# Nanobody substitutions against a bacterial reactive intermediate/imine deaminase

The target is a bacterial reactive intermediate/imine deaminase.

Target sequence: MRTLVLAAMLAGLPAQAALADDRDASEKAESEIVFHTTEAAKKAGFPFSKAVEADGWIFLSGELGIKEGSGLVPGGIAPETRQTMLNIRQTLADQGLGMDRIVKCTAFLADMAEWPAFNTVYKEFFKDNYPARSALGASGLALNARVEIECIARR

Starting nanobody, numbered sequentially along the chain: QVQLQESGGGLVQAGSSLRLACAATGSSISGYDMGWYRQAPGKQRGMVAIIVFLVFTAYADSVKGRFTISRDNAKNTVYLQMNSLKPEDTATYYCHAEAIIKNRRSSDDYDYWGQGTQVTVSS

Predicted starting complex, target first:
Amino acid sequence: MRTLVLAAMLAGLPAQAALADDRDASEKAESEIVFHTTEAAKKAGFPFSKAVEADGWIFLSGELGIKEGSGLVPGGIAPETRQTMLNIRQTLADQGLGMDRIVKCTAFLADMAEWPAFNTVYKEFFKDNYPARSALGASGLALNARVEIECIARR
Amino acid sequence: QVQLQESGGGLVQAGSSLRLACAATGSSISGYDMGWYRQAPGKQRGMVAIIVFLVFTAYADSVKGRFTISRDNAKNTVYLQMNSLKPEDTATYYCHAEAIIKNRRSSDDYDYWGQGTQVTVSS
Repeated sequence: MRTLVLAAMLAGLPAQAALADDRDASEKAESEIVFHTTEAAKKAGFPFSKAVEADGWIFLSGELGIKEGSGLVPGGIAPETRQTMLNIRQTLADQGLGMDRIVKCTAFLADMAEWPAFNTVYKEFFKDNYPARSALGASGLALNARVEIECIARR
Repeated sequence: QVQLQESGGGLVQAGSSLRLACAATGSSISGYDMGWYRQAPGKQRGMVAIIVFLVFTAYADSVKGRFTISRDNAKNTVYLQMNSLKPEDTATYYCHAEAIIKNRRSSDDYDYWGQGTQVTVSS
């Protein structure tokens, strides 16, 4: 079992030092880089994190239309886009954030002819504002996916 | 908090198959990397099979091609299919869950273990 002991460094401080330490700890926490990954992933040699947070910016790894237990969802670009966006939403929700905190996405498409169908589903996940976006064709995606999307969010 | 309960262990002959299950309660395993580890008497606990970020698997060299890990988030359960069992596979098998999203301000660890299930493979 691993234990993070960040709070222990603040134990026993007087009230005046506690105010300074609270401000300093808050500033350190905001500047700290947090890698959302596991020891199992690192020991197995997977060279990426699920997400990385630095200074209130959250950088998400690219997501595919994968549903656990079944791999890529069947049906091509539309269901894959939907599942991809649901996976992004879940990763943000696990961090207490909604899709309205996304500021940028990059969409990789296996076939640019599918861009309009991709867009139809993609836009369903945003209400008031769309993030900045790049969308481009790739010669291939992992698992022969039709789409991969990476996003950046602001806490 | 997730609680893990292993089942499916037992005594079998070499060459047999077993399927272990790890049922989780308290939280959905969808936010966790899941794995199976084993410990034989007098040895350290070692990785057998893991699924990280829902879909990426890795196996110990000694079990590749014989063991398969899978997960079913709807049943909140992780499985280990063990085929072609050998006496060397005799161990207590433990289910493991590790939270992917780390709490930046907590000293709590999201690393959880089951109590283990015994697998004994006789020659």

Every structure here, and every gain, loss or tie in binding, is a computed estimate rather than a measurement.

## 1. Phe53Tyr/Val55Ile

In the binder's CDR2, Phe53 lies against target Thr37, Ala41, Phe48, Ser49 and Lys50, while Val55 touches target Ile66. Compared with the parent, here the starting nanobody, the predicted binding outcome is a wash, so neither substitution is kept.

Tyr53 hydrogen-bonds to target Thr37 and the Phe48 backbone, and Ile55 adds target Gly71, but binder Phe56 loses target Phe48. The cost of burying a hydroxyl may offset the new bonds.

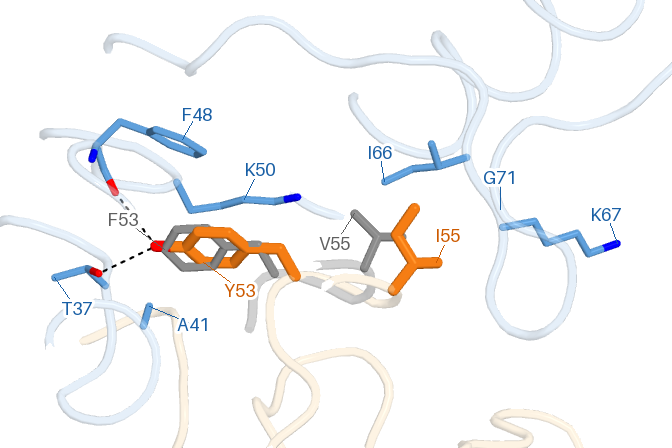
Phe53Tyr/Val55Ile, with old side chains gray, new ones orange, and target residues including Thr37, Phe48 and Ile66 blue. Each close-up shows one of several predicted models, with close polar atoms joined by dashes; the discussion ignores those that don't recur across predictions.

## 2. Val55Trp/Thr57Arg/Ile101Phe

Val55 touches target Ile66, Thr57 grazes target Phe46, and Ile101 in CDR3 meets target His36 and Gln95. This variant is predicted to bind more strongly and becomes the parent.

Phe101 adds target Ala51 and Thr91, suggesting that a ring fills this site better. Trp55 stays on target Ile66, Arg57 hydrogen-bonds to the target's Gly69 backbone, and binder Ser30 gains hydrogen bonds to target Gln90 and Asp94. No single substitution can take the credit.

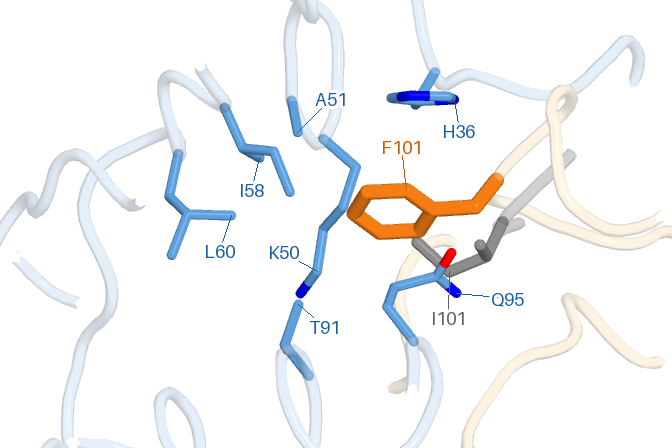
Ile101Phe with target His36, Ala51, Thr91 and Gln95.

## 3. Arg57Pro/Glu98Asp/Asn103Phe

Arg57 bonds to target Gly69, and Asn103 contacts target His36 and Glu53. Glu98 rests on target Thr38 and Glu39, hydrogen-bonding to the latter's backbone. Predicted binding after these substitutions: greatly reduced. The parent stays.

Pro57 and Phe103 make no lasting contact. Asp98 keeps the backbone bond but stops packing against target Glu39. Both the lost polar contacts and the shorter acid may contribute.

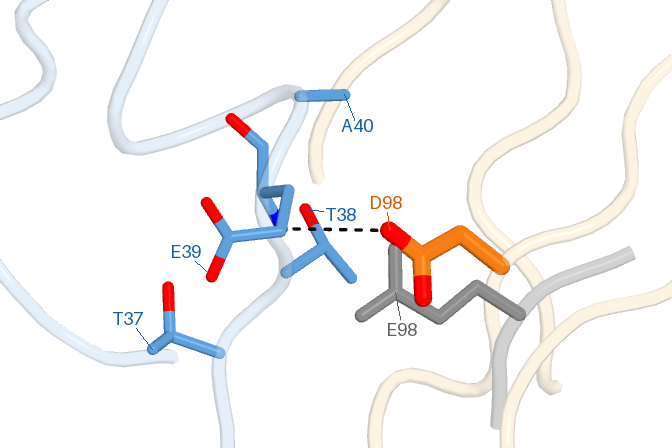
Glu98Asp with target Thr38, Glu39 and Ala40.

## 4. Phe56Thr/Glu98His

Phe56 leans on target Phe46, and Glu98 sits where a target helix begins at Glu39. Think of this pair as a large downgrade to predicted binding; it is dropped.

Thr56 still touches target Phe46, but His98 loses target Glu39, hydrogen bond included. A carboxylate suits the exposed backbone NH groups at the start of a helix, a role histidine probably cannot fill. Removing the ring at 56 may also cost something.

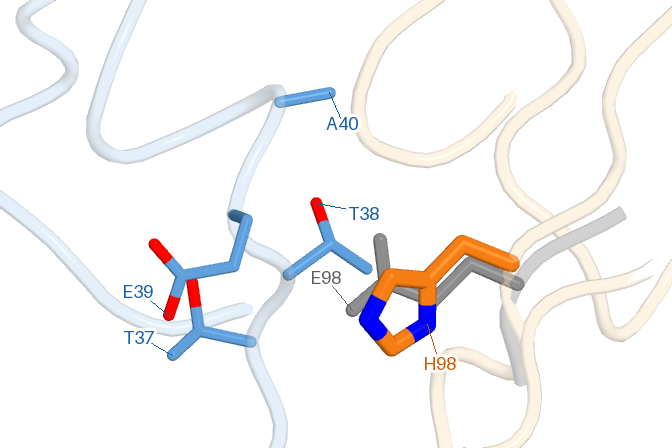
Glu98His with target Thr38, Glu39 and Ala40.

## 5. Ile50Leu/Phe101Leu

Ile50 touches target Ala40, and Phe101 sits among target His36, Ala51, Thr91 and Gln95. Against the parent, the computed outcome is a loss, and the design is set aside.

Leu50 keeps its contact. Leu101 trades target Ala51 and Thr91 for Asp94, and binder Ser30 loses its hydrogen bonds. A branched side chain seems to fit here less well than a flat ring.

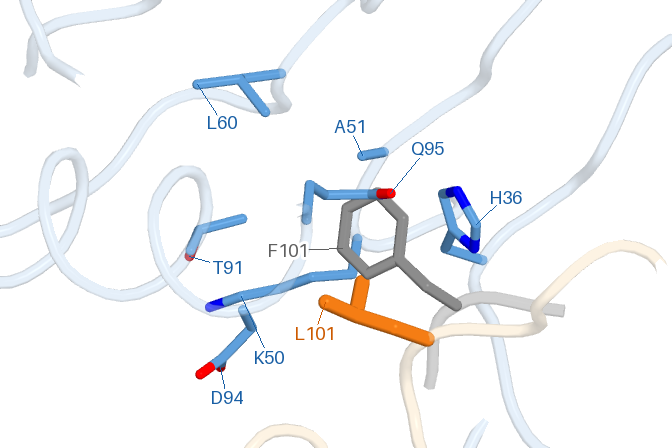
Phe101Leu with target His36, Ala51, Thr91 and Asp94.

## 6. Asp33Ala/Phe56Asp/Phe101Thr

Asp33 in CDR1 hydrogen-bonds to target Thr38, Phe56 meets target Phe46, and Phe101 occupies the site beside target His36. This variant's modelled binding is weaker, so the parent stands.

Ala33 cannot make the hydrogen bond, Asp56 brings a charge against target Phe46 and Phe48, and Thr101 reaches only target Asp94. The binder also shifts on the target. Any of these changes could hurt.

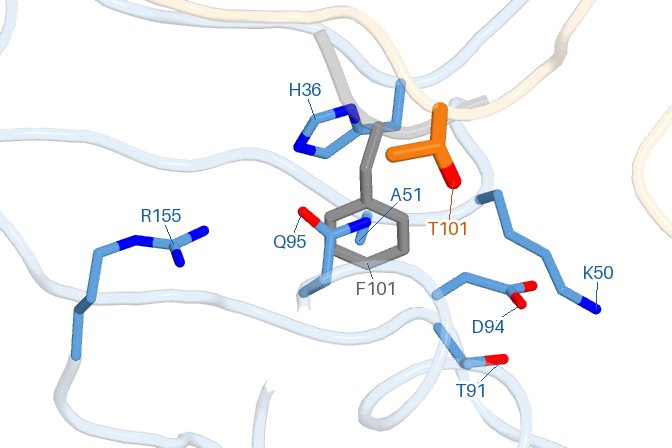
Phe101Thr with target His36, Thr91 and Asp94.

## 7. Phe101Tyr/Asn103Arg

Phe101 and Asn103 both touch target His36, and Asn103 also hydrogen-bonds to target Glu53. Expected binding after the pair: about unchanged. Neither is carried forward.

Tyr101 retains target His36, Thr91 and Gln95 while exchanging Ala51 for Lys50 and Asp94. Arg103 gives up asparagine's contacts and approaches the like-charged target Arg155. Keeping a ring at 101 may be what preserves the fit.

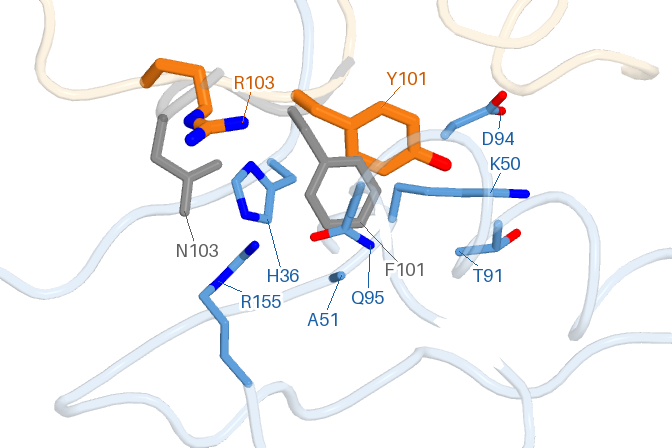
Phe101Tyr/Asn103Arg with target His36, Gln95 and Arg155.

## 8. Phe56Trp/Arg57Tyr

Phe56 contacts target Phe46, and Arg57 bonds to the target's Gly69 backbone. Think of this design as neutral for predicted binding; the parent remains.

The binder settles differently, with Trp56 spanning target Ala44 and Phe46 and Tyr57 resting on target Gly69. Added packing plausibly balances the hydrogen bonds lost from binder Arg57 and Gly31.

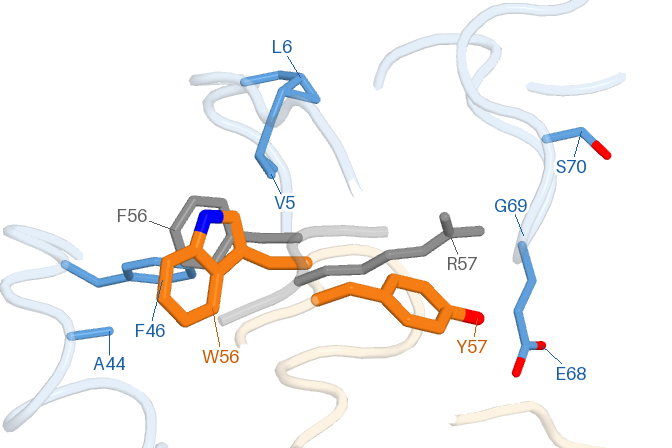
Phe56Trp/Arg57Tyr with target Ala44, Phe46 and Gly69.

## 9. Phe53Leu/Trp55Ile

Phe53 is surrounded by target Thr37, Ala41, Phe46, Phe48, Ser49 and Lys50, and Trp55 touches target Ile66. Relative to the parent, the predicted result is a loss, and both substitutions are discarded.

Leu53 holds only target Ala41 and Phe48, whereas Ile55 still reaches target Ile66. An underfilled pocket around binder position 53 is the likelier cause.

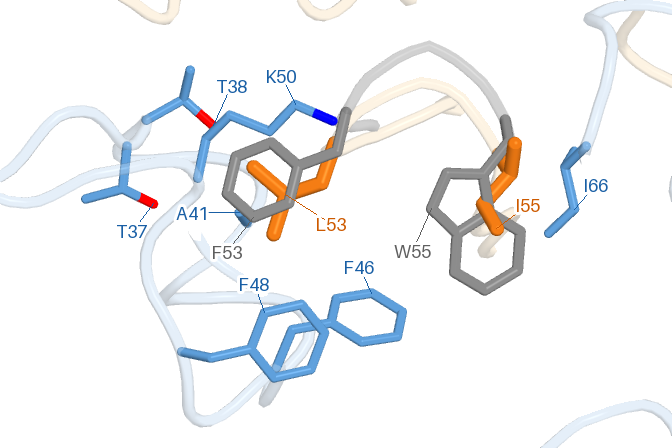
Phe53Leu/Trp55Ile with target Ala41, Phe46, Phe48 and Ile66.

## 10. Gly31Asn/Leu54Asn

Gly31 and Leu54 hydrogen-bond through their backbones to target Asp94 and Gly69, respectively. In this variant, binding is computed to be stronger, making it the new parent.

Asn31 lies against target Asp94, while Asn54 only brushes target Glu68. Binder framework residue Arg71 gains a salt bridge to that glutamate. The bridge may help, but it also appears in design 5, so the contacts do not fully explain the gain.

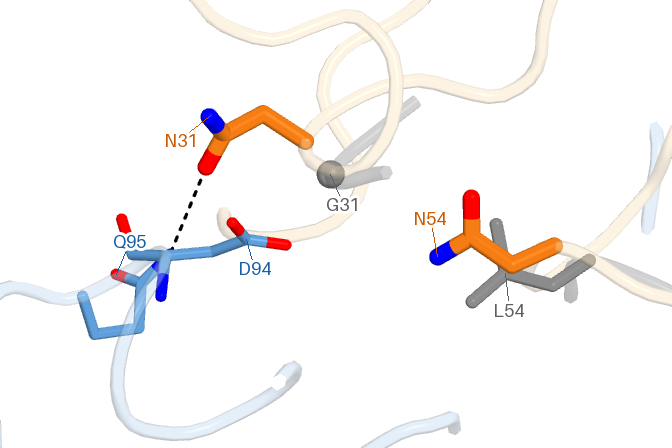
Gly31Asn/Leu54Asn with target Asp94 and Gln95.

## 11. Phe53Trp/Arg57Ser/Ile100Glu

Phe53 fills the pocket by target Phe48, and Arg57 now just skims target Glu68 and Gly69. Ile100 pairs backbone to backbone with target Thr37 and touches target Lys50. Modelled binding after these substitutions: sharply reduced. The parent is retained.

The binder shifts, Glu100 keeps only glancing contacts, and Ser57 has no steady partner. Trp53 holds the pocket apart from target Thr37. The lost backbone pairing is a plausible cause, and Glu100 forms no compensating salt bridge with target Lys50.

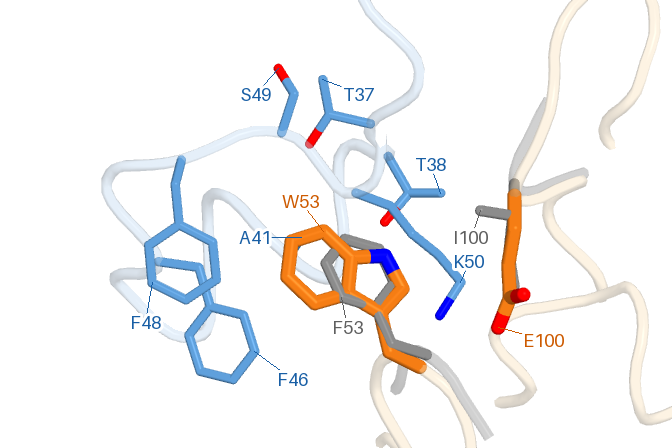
Phe53Trp/Ile100Glu with target Thr37, Phe48 and Lys50.

## 12. Ala99Leu/Phe101Gln/Asn103Phe

Ala99 lightly touches target Thr37 and Thr38, Phe101 sits by target His36, and Asn103 now hydrogen-bonds to target Gln95. Consider this design a severe downgrade to predicted binding; it is not kept.

No reliable bound arrangement emerges, so there are no new contacts to interpret. Crowding at 99 and the missing ring at 101 are only possible explanations.

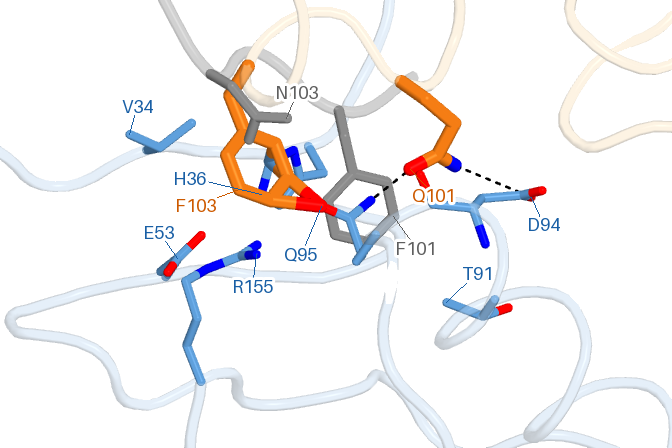
Phe101Gln/Asn103Phe with target His36, Glu53 and Gln95.

## 13. Glu98Asp/Phe101Asn

Glu98 lies along target Thr38 and Glu39, while Phe101 contacts target His36, Ala51, Thr91 and Gln95. The predicted outcome is a large loss against the parent, which stays.

Asp98 again keeps its hydrogen bond but loses packing with target Glu39. Asn101 replaces all the ring's contacts with a bond to the target's Asp94 backbone, and binder Ser30 and Asn31 let go of that residue. The new bond apparently cannot repay the lost packing.

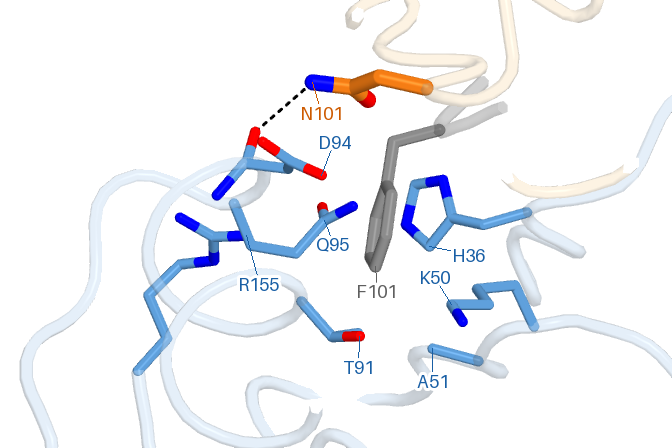
Phe101Asn with target His36, Asp94 and Gln95.

## 14. Asn54Ser/Phe56Ile/Phe101Leu

Asn54 grazes target Glu68, Phe56 covers target Ala44 and Phe46, and Phe101 reaches from target His36 to Gln95. This variant is expected to bind much more weakly than the parent and is dropped.

Ser54 contacts target Glu68, Ile56 swaps target Ala44 for Phe48, and Leu101 loses target Ala51 and Gln95. Binder Phe53 and Trp55 both leave target Phe46, suggesting that both aromatic patches loosen together.

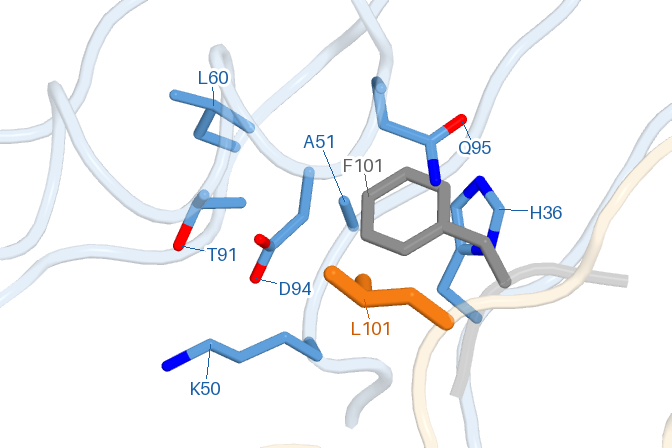
Phe101Leu with target His36, Ala51 and Gln95.

## 15. Phe53Trp/Ala58Leu

Phe53 occupies the pocket by target Phe46 and Phe48, while Ala58 has no consistent contact. Think of this pair as an upgrade to predicted binding; it becomes the parent.

Trp53 keeps all of phenylalanine's partners with a larger ring. Leu58 reaches target Lys43 and Ala44, and binder Met47 also meets that lysine. Either substitution could help by burying more nonpolar surface. Tryptophan's fit here suggests that the other substitutions drive the loss in design 11.

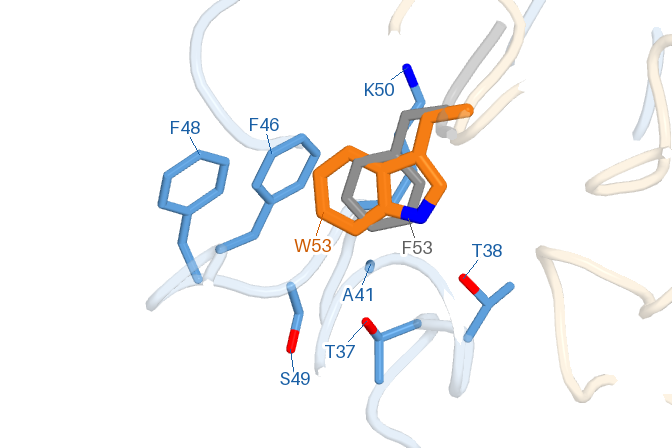
Phe53Trp with target Thr37, Ala41, Phe46 and Phe48.

## 16. Asn31Ala/Asp111Asn

Asn31 touches target Asp94, and Asp111 has no stable partner on the target. With the parent as the comparison, the computed outcome is a tie, and neither substitution is adopted.

Ala31 still touches target Asp94, and Asn111 remains unengaged. Elsewhere, gains and losses seem to cancel. The amide at 31 therefore looks dispensable.

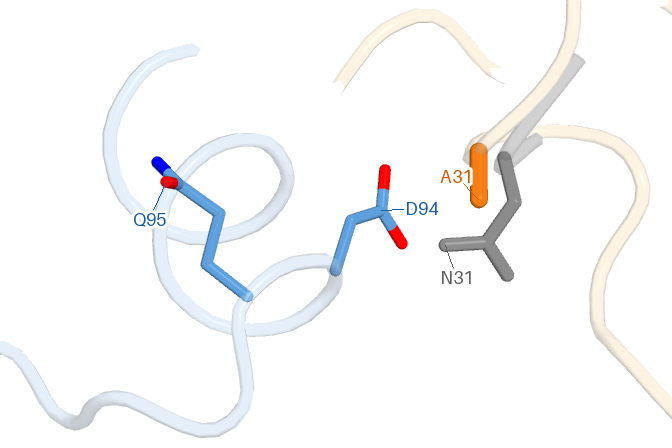
Asn31Ala with target Asp94 and Gln95.

## What the predictions favor

Design 15 is the best overall, with predicted binding far stronger than at the start. It carries Gly31Asn/Phe53Trp/Leu54Asn/Val55Trp/Thr57Arg/Ala58Leu/Ile101Phe.

Final sequence: QVQLQESGGGLVQAGSSLRLACAATGSSISNYDMGWYRQAPGKQRGMVAIIVWNWFRLYADSVKGRFTISRDNAKNTVYLQMNSLKPEDTATYYCHAEAIFKNRRSSDDYDYWGQGTQVTVSS

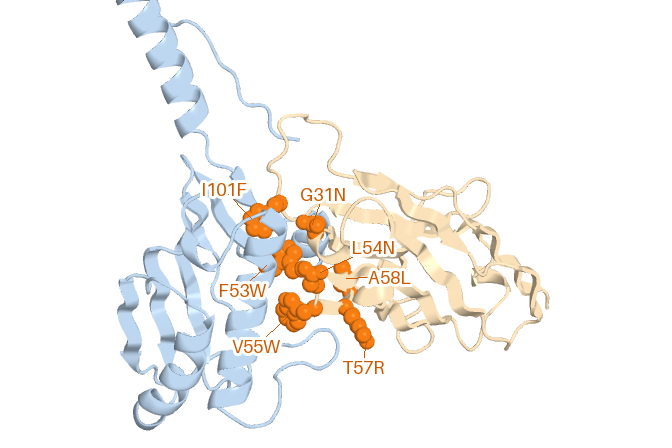
The final complex, with the target pale blue, the binder pale orange, and side chains that differ from the start as orange spheres.

Every design changes several residues, so preferences at single positions are inferred. The predictions favor two aromatic patches. In CDR2, a large ring at 53 fills the pocket lined by target Ala41, Phe46 and Phe48, supported by rings at 55 and 56 and leucine at 58. In CDR3, phenylalanine or tyrosine at 101 suits target His36, Thr91 and Gln95.

Along target Thr37 to Glu39, the predictions favor keeping binder Asp33, Glu98 and Ile100, which combine hydrogen bonding with close packing. They disfavor designs with nonaromatic residues at 53, 56 or 101, aspartate or histidine at 98, glutamate at 100, or phenylalanine at 103.